# Editing a minibinder against a VapC family toxin

An arginine at the end of a helix, offering both positive charge and hydrogen bonds, borders a largely nonpolar site on the target, a type II toxin-antitoxin system VapC family toxin from Verrucomicrobiales. A 77-residue minibinder faces this site with its first and fourth helices.

Target: MKLLLDTCAALWWWDGSSRLSAAAEAALEEQSNEVALHQVTFLEIAIKHSRGKLGIPKAPQALVAEALEEYELAYHRLGDRDIVRLATLPLHHRDPFDRLLIAHALEHSLTVVTSDSKFAEYGVSVLW

Starting binder: GEDEEREAKKFALSIFADMARQMLPNVDSEKLDQFAQMLEDGSSSVSDAIEFLEKIMPKSENPAAVEILLAMLEELQ

Computed backbone of the complex, before any changes:
């Protein structure tokens, strides 16, 4: 499977949190799966950290760089097709980070690792 | 500390500016640089930044992309 992390799933996985479901953990640790972190998740972490809204053990750039290497994550950037897809998304969410992630997952046929059931309302494959 | 908070905000703004360039391919790069500086400067309100972004944006830009960037701009405050 090709998996895409949402922000909470990424942070819980990297922290070893019990909030990460057993199914999500098993899928993320399955060697045949590709796991991606999106640029938009990096932005969300950076913003929330800058506002004091996120308790993380190190600066966002160090946290993400170490995670990319340790977990051998694919780093995805926002592309032109994602922007086109974004324009067609229904208005189930107002969260801009989630909407960009959903557009990217739909465009690239990725399964999103998220505890948020609202992702499935867009027709995205969800794993939790 | 205060220096760490300043660096953290500067870093977040750099990622935002990079994404804005990708989402607004028809906007002049110099104008996007002015927009990014306006945010980093901290002397402008969110409303001023929104007005500036709307002024520099050609009509051909994707309205959904604009809406998302404006929503993210509110999160940067």
């Amino acid at each position: 499977m090709k998996l895409l992390l949402d922000t909470c799933a990424a942070l819980w996985w990297w922290d070893g949190s019990s909030r990460l479901s057993a199914a999500a953990e098993a899928a993320l640790e399955e060697q045949s799966n590709e796991v991606a972190l999106h640029q938009v998740t990096f932005l969300e972490i950076a913003i929330k950290h800058s506002r004091g809204k996120l308790g993380i053990p190190k600066a966002p750039q160090a946290l993400v760089a170490e995670a990319l290497e340790e977990y051998e994550l694919a780093y995805h950037r926002l592309g032109d097709r994602d922007i086109v897809r974004l324009a067609t998304l229904p208005l189930h969410h107002r969260d801009p980070f989630d909407r960009l992630l959903i557009a990217h997952a739909l465009e690239h046929s990725l399964t999103v690792v998220t505890s948020d059931s609202k992702f499935a309302e867009y027709g995205v494959s969800v794993l939790w | 500390g205060e220096d760490e908070e300043r660096e953290a905000k500067k870093f977040a703004l750099s990622i935002f500016a990079d994404m804005a360039r990708q989402m607004l391919p028809n906007v002049d790069s110099e104008k996007l640089d002015q927009f990014a500086q306006m945010l980093e400067d901290g002397s402008s309100s969110v409303s001023d930044a929104i007005e500036f972004l709307e002024k520099i944006m050609p009509k051909s830009e994707n309205p959904a992309a604009v809406e998302i960037l404006l929503a993210m701009l509110e999160e940067l405050q």

All structures and binding effects described here are computed, and none is a laboratory measurement. Each round edits the template, meaning the best design so far, and is judged against it.

1. What does A8V+A71L do, enlarging an alanine on each contacting helix? Prediction: Stability is about unchanged, and the template stays. Binder residue 8 trades the target's Ser50 for Ala46, His49 and Pro60, while residue 71 still rests on target Pro96. The extra nonpolar bulk seems to fit without net benefit.

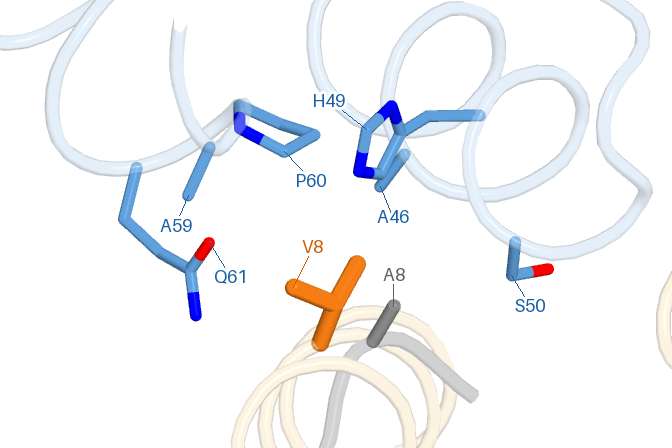
A8V beside target Ala46, His49, Ser50 and Pro60, with the old side chain gray, the new one orange and target residues blue. Throughout, dashed lines are the polar contacts of just the one model drawn; only those that persist from model to model count as bonds in the text.

2. How does E5Q+Q22K, in the first helix, affect the complex? Prediction: The pair stabilizes it and enters the template. Binder Gln5 lies against target Ser50, where glutamate had no steady contact. Binder Lys22 settles on target Leu78, which glutamine only grazed. Added packing or the more positive charge may help, but neither edit is tested alone.

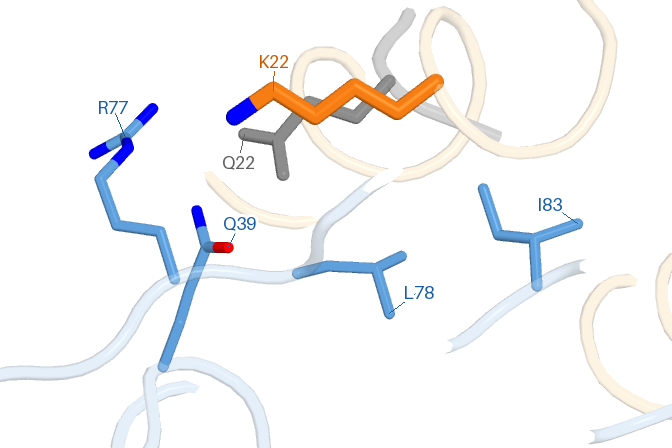
Q22K with target Gln39, Arg77, Leu78 and Ile83.

3. What follows from I15V, midway along the first helix? Prediction: The complex is destabilized, so isoleucine stays. Binder Ile15 touches the target's Gln39, Phe42 and Leu43, whereas valine reaches only Leu43, and binder Gln5 leaves target Ser50. The shorter side chain probably fills this hydrophobic patch less well.

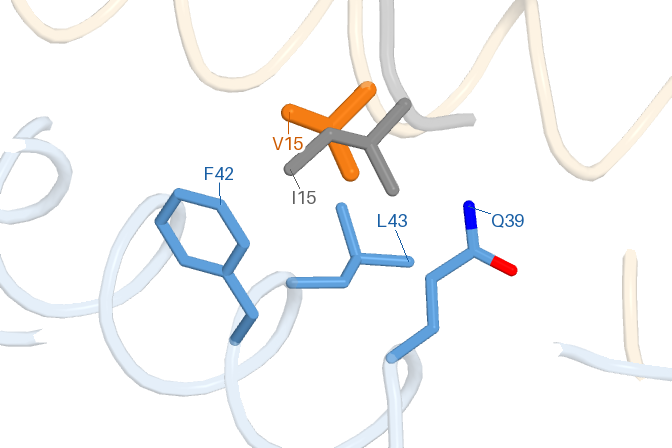
I15V with target Gln39, Phe42 and Leu43.

4. How does A65H, in the fourth helix, fare? Prediction: It destabilizes the complex and is dropped. Alanine only brushes the target's Ile83 and Leu86, while histidine presses on both and hydrogen-bonds to the Ile83 backbone. However, binder Phe16 loses target Leu43, suggesting that the larger residue shifts how the binder sits.

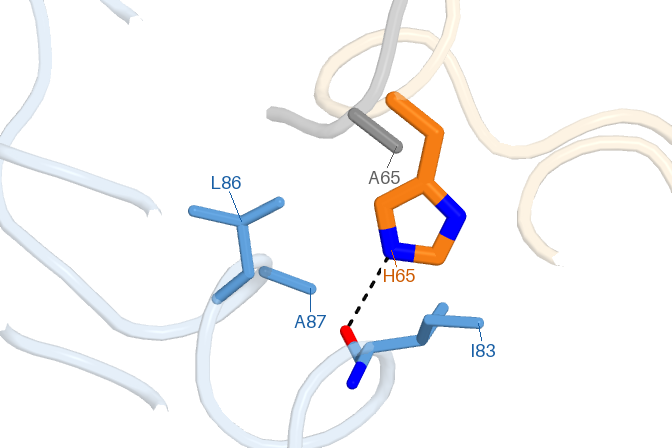
A65H with target Ile83, Leu86 and Ala87.

5. What does L76M do at the end of the fourth helix? Prediction: Stability holds about level, and the template keeps leucine. Either side chain meets target Ile47, so methionine appears to be a comparable hydrophobic partner. Elsewhere, binder Asp18 loses its salt bridge to target Arg77 without evident net cost.

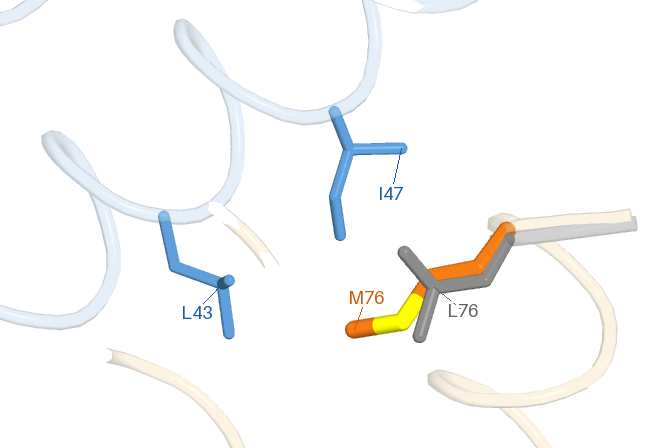
L76M with target Leu43 and Ile47.

6. What about L76F at the same position? Prediction: This edit stabilizes the complex and is carried forward. Phenylalanine contacts target Ile47 just as leucine does, so no new partner explains the gain. Its broad, rigid ring may cover that nonpolar surface better than leucine or methionine can.

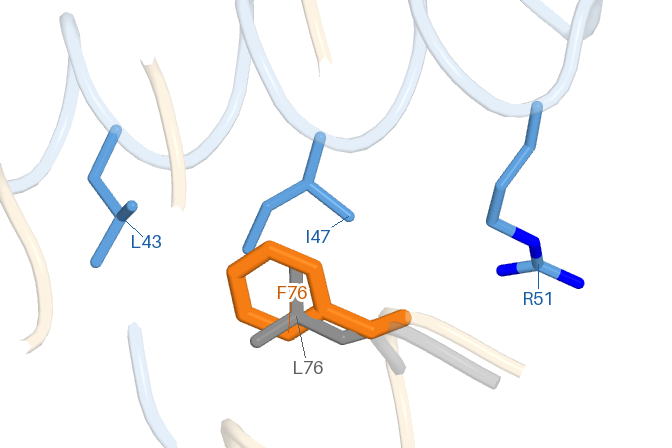
L76F with target Leu43, Ile47 and Arg51.

7. How does the complex respond to F76E? Prediction: It is greatly destabilized, and phenylalanine remains. Where the ring lay against target Ile47, glutamate hardly reaches that residue or nearby Arg51. The binder's Gln5, Ala8 and Asn62 also lose contacts with the target's Ser50, His49 and Ile83, respectively. A carboxylate likely suits this hydrophobic spot poorly, even with an arginine close by.

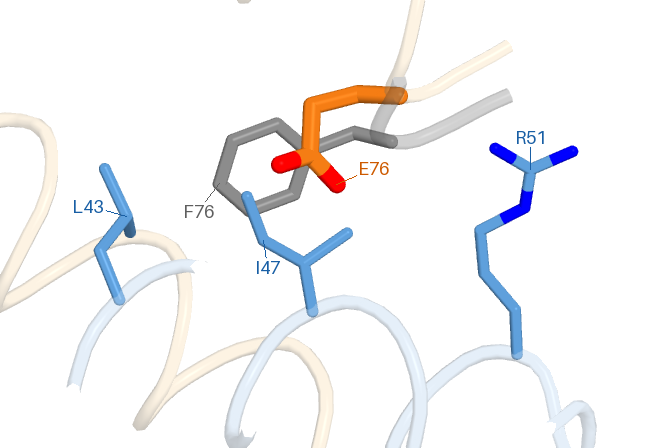
F76E with target Leu43, Ile47 and Arg51.

8. What happens when I68D puts a charge in the fourth helix? Prediction: Stability is roughly the same, and the template stands. Aspartate keeps isoleucine's contacts with the target's Leu86, Pro96 and Arg99, loses Leu100, and forms a salt bridge with Arg99. Binder Met23 picks up target Leu100. These gains may offset the lost hydrophobic packing.

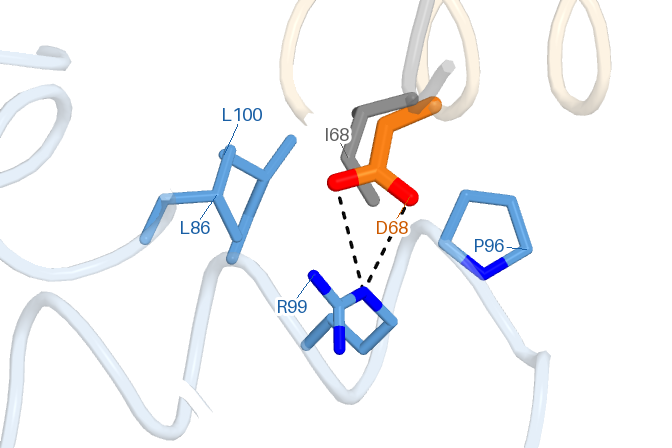
I68D with target Leu86, Pro96, Arg99 and Leu100.

9. What is the effect of F11A, in the first helix? Prediction: The edit is about neutral and is not kept. Binder residue 11 loses target Phe42 but still meets Gln61. Binder Glu7 gains a backbone hydrogen bond with target Gln61, while binder Glu75 loses its salt bridge to target Arg51. The ring appears dispensable despite its size.

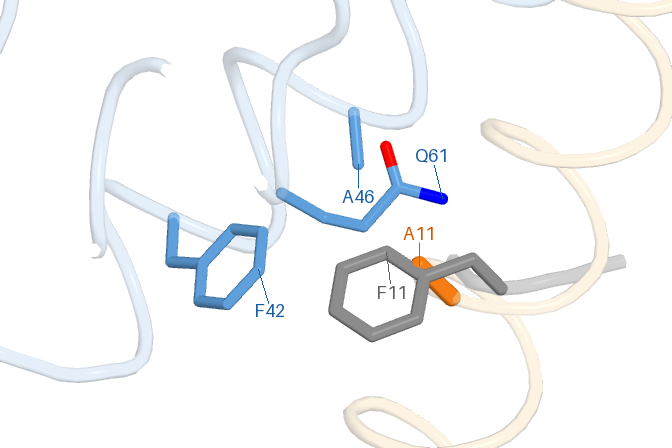
F11A with target Phe42, Ala46 and Gln61.

10. How does E75A, late in the fourth helix, compare? Prediction: The complex is about as stable as before, so the template stays. Alanine gives up the salt bridge to target Arg51 but keeps the backbone hydrogen bond, stays on target Phe97 and adds Ile47. Binder Gln5 and Ala8 lose target Ser50 and His49, respectively. The charge pair may contribute little, perhaps because water competes for it.

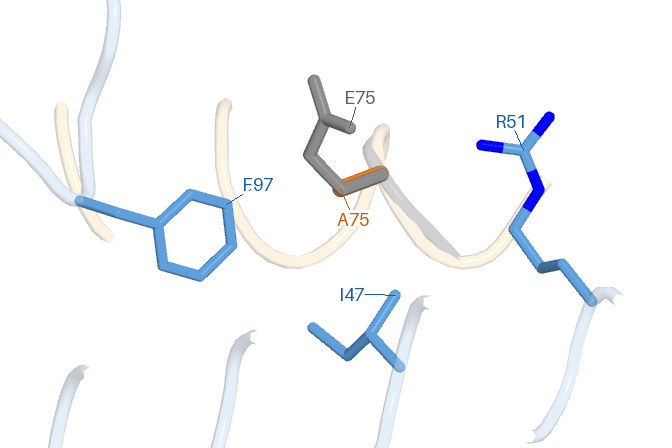
E75A with target Ile47, Arg51 and Phe97.

11. What does the combination I15V+E75A give? Prediction: It destabilizes the complex and is set aside. Binder Val15 retains target Phe42 and Leu43 this time, and Ala75 again lacks the salt bridge to target Arg51. The first helix also loses links to the target's His49, Ser50 and Arg77. The single edits point to valine as the likely cause, perhaps through looser packing.

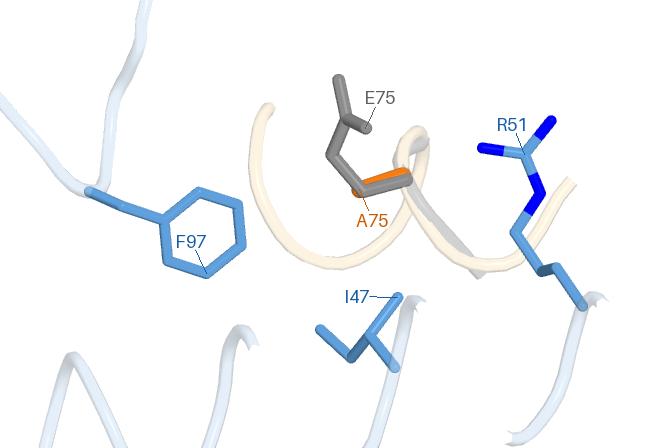
E75A with the target's Ile47, Arg51 and Phe97.

12. What comes of M19F, in the first helix? Prediction: Stability barely moves, and methionine is retained. The ring keeps methionine's contacts with the target's Gln39, Val40, Leu43 and Leu78 and reaches Leu100, as does binder Met23. Losses may balance this: binder Asp18 no longer hydrogen-bonds to target Gln39, and contacts with target His49 and Ser50 lapse.

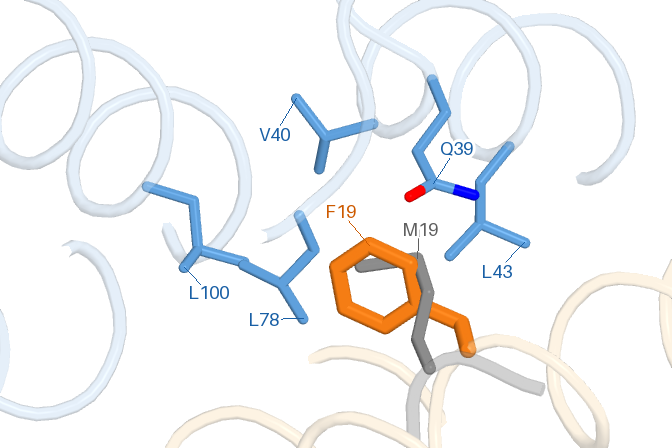
M19F with target Gln39, Val40, Leu43, Leu78 and Leu100.

13. How does F11A+Q77D, which includes the binder's last residue, turn out? Prediction: It leaves stability much the same, and the template stands. Binder Ala11 again keeps target Gln61 and loses Phe42. Binder Asp77 makes the same backbone hydrogen bond with target Arg51 as glutamine, an interaction that need not depend on the side chain.

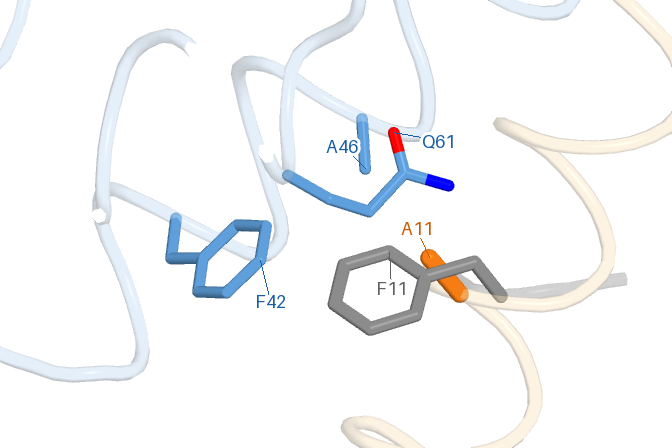
F11A with the target's Phe42, Ala46 and Gln61.

14. What does K9R do in the first helix? Prediction: It has no appreciable effect on stability and is not adopted. Lysine and arginine both merely skim target Ser50, so the edit preserves the charge at a position with little apparent role in the interface.

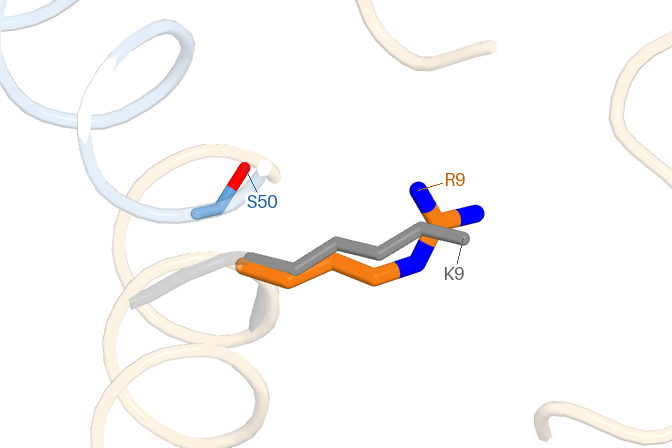
K9R with target Ser50.

15. What results from A8R+N62Q, in the first helix and a loop? Prediction: Stability is comparable, and neither edit is kept. Binder Arg8 gains a hydrogen bond to the backbone of target His49 but leaves Pro60. Binder Gln62 leans on target Ile83 instead of bonding to its backbone. Binder Gln5 and Met19 lose target Ser50 and Leu78, respectively. Gains and losses plausibly cancel.

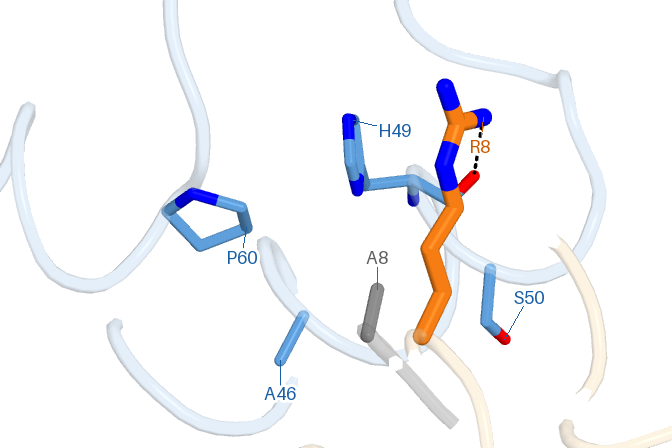
A8R with target Ala46, His49, Ser50 and Pro60.

16. How does A8L+A71K affect stability? Prediction: The pair destabilizes the complex, so both alanines stay. Binder Leu8 keeps target His49 and Ser50 but loses Pro60, and binder Gln5 slips off Ser50. Binder Lys71 still touches target Pro96 but brings a positive charge near target Arg94. Repulsion is a reasonable explanation, since uncharged leucine at 71 was tolerated in round 1, though neither edit is isolated.

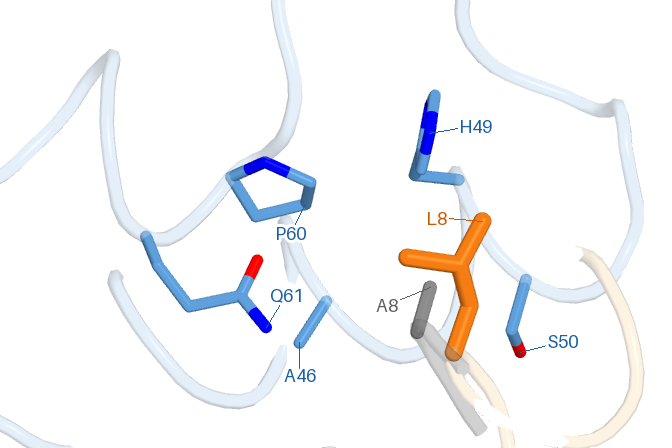
A8L with target His49, Ser50 and Pro60.

17. What happens with A8M+I15V, both in the first helix? Prediction: The complex is destabilized, and the template is unchanged. Binder Met8 exchanges target His49 for Ala46 and Gln61, while Val15 loses target Phe42. The binder's Ala12, Asp18 and Met19 lose links to the target's Ile47, Gln39 and Leu78, respectively. Valine is again suspect, although methionine's share is unknown.

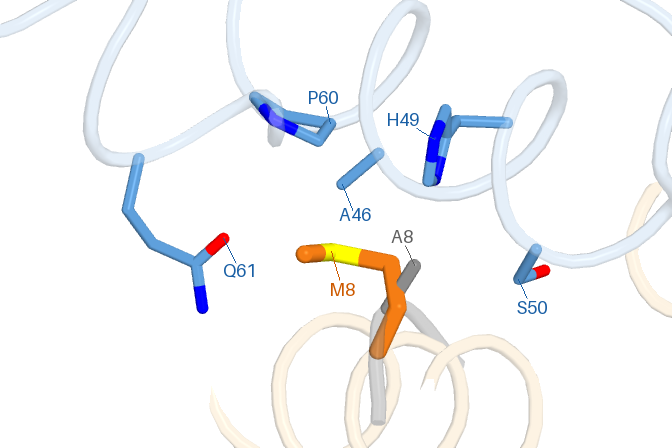
A8M with target Ala46, His49, Ser50, Pro60 and Gln61.

The best design carries E5Q+Q22K+L76F and is predicted to form a far more stable complex than the starting binder, with a confidently modelled interface.

Final binder: GEDEQREAKKFALSIFADMARKMLPNVDSEKLDQFAQMLEDGSSSVSDAIEFLEKIMPKSENPAAVEILLAMLEEFQ

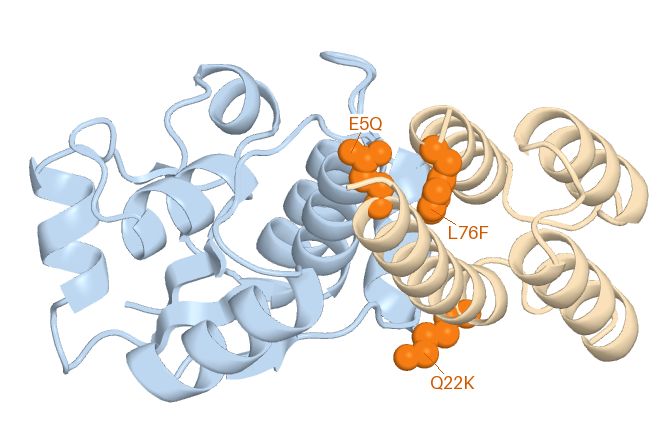
The final complex, with the target pale blue, the binder pale orange and the side chains changed by E5Q+Q22K+L76F as orange spheres.

The predictions favor a binder that covers the target's Phe42, Leu43 and Ile47 with ample hydrophobic side chains: isoleucine at binder position 15 and phenylalanine at 76. They also favor binder Gln5 and Lys22 as a pair, which in the final model touch target Ser50 and Ile83, respectively. The binder's Met19, Met23 and Met72 extend the nonpolar face over the target's Leu78, Ile83 and Phe97, although the last two methionines were never varied.

Binder position 19 accepts methionine or phenylalanine, and 68 accepts isoleucine or an aspartate paired with target Arg99, while 11 and 75 tolerate alanine. The predictions argue against valine at 15, histidine at 65 and especially glutamate at 76. More tentatively, they disfavor a positive charge at 71, beside target Arg94.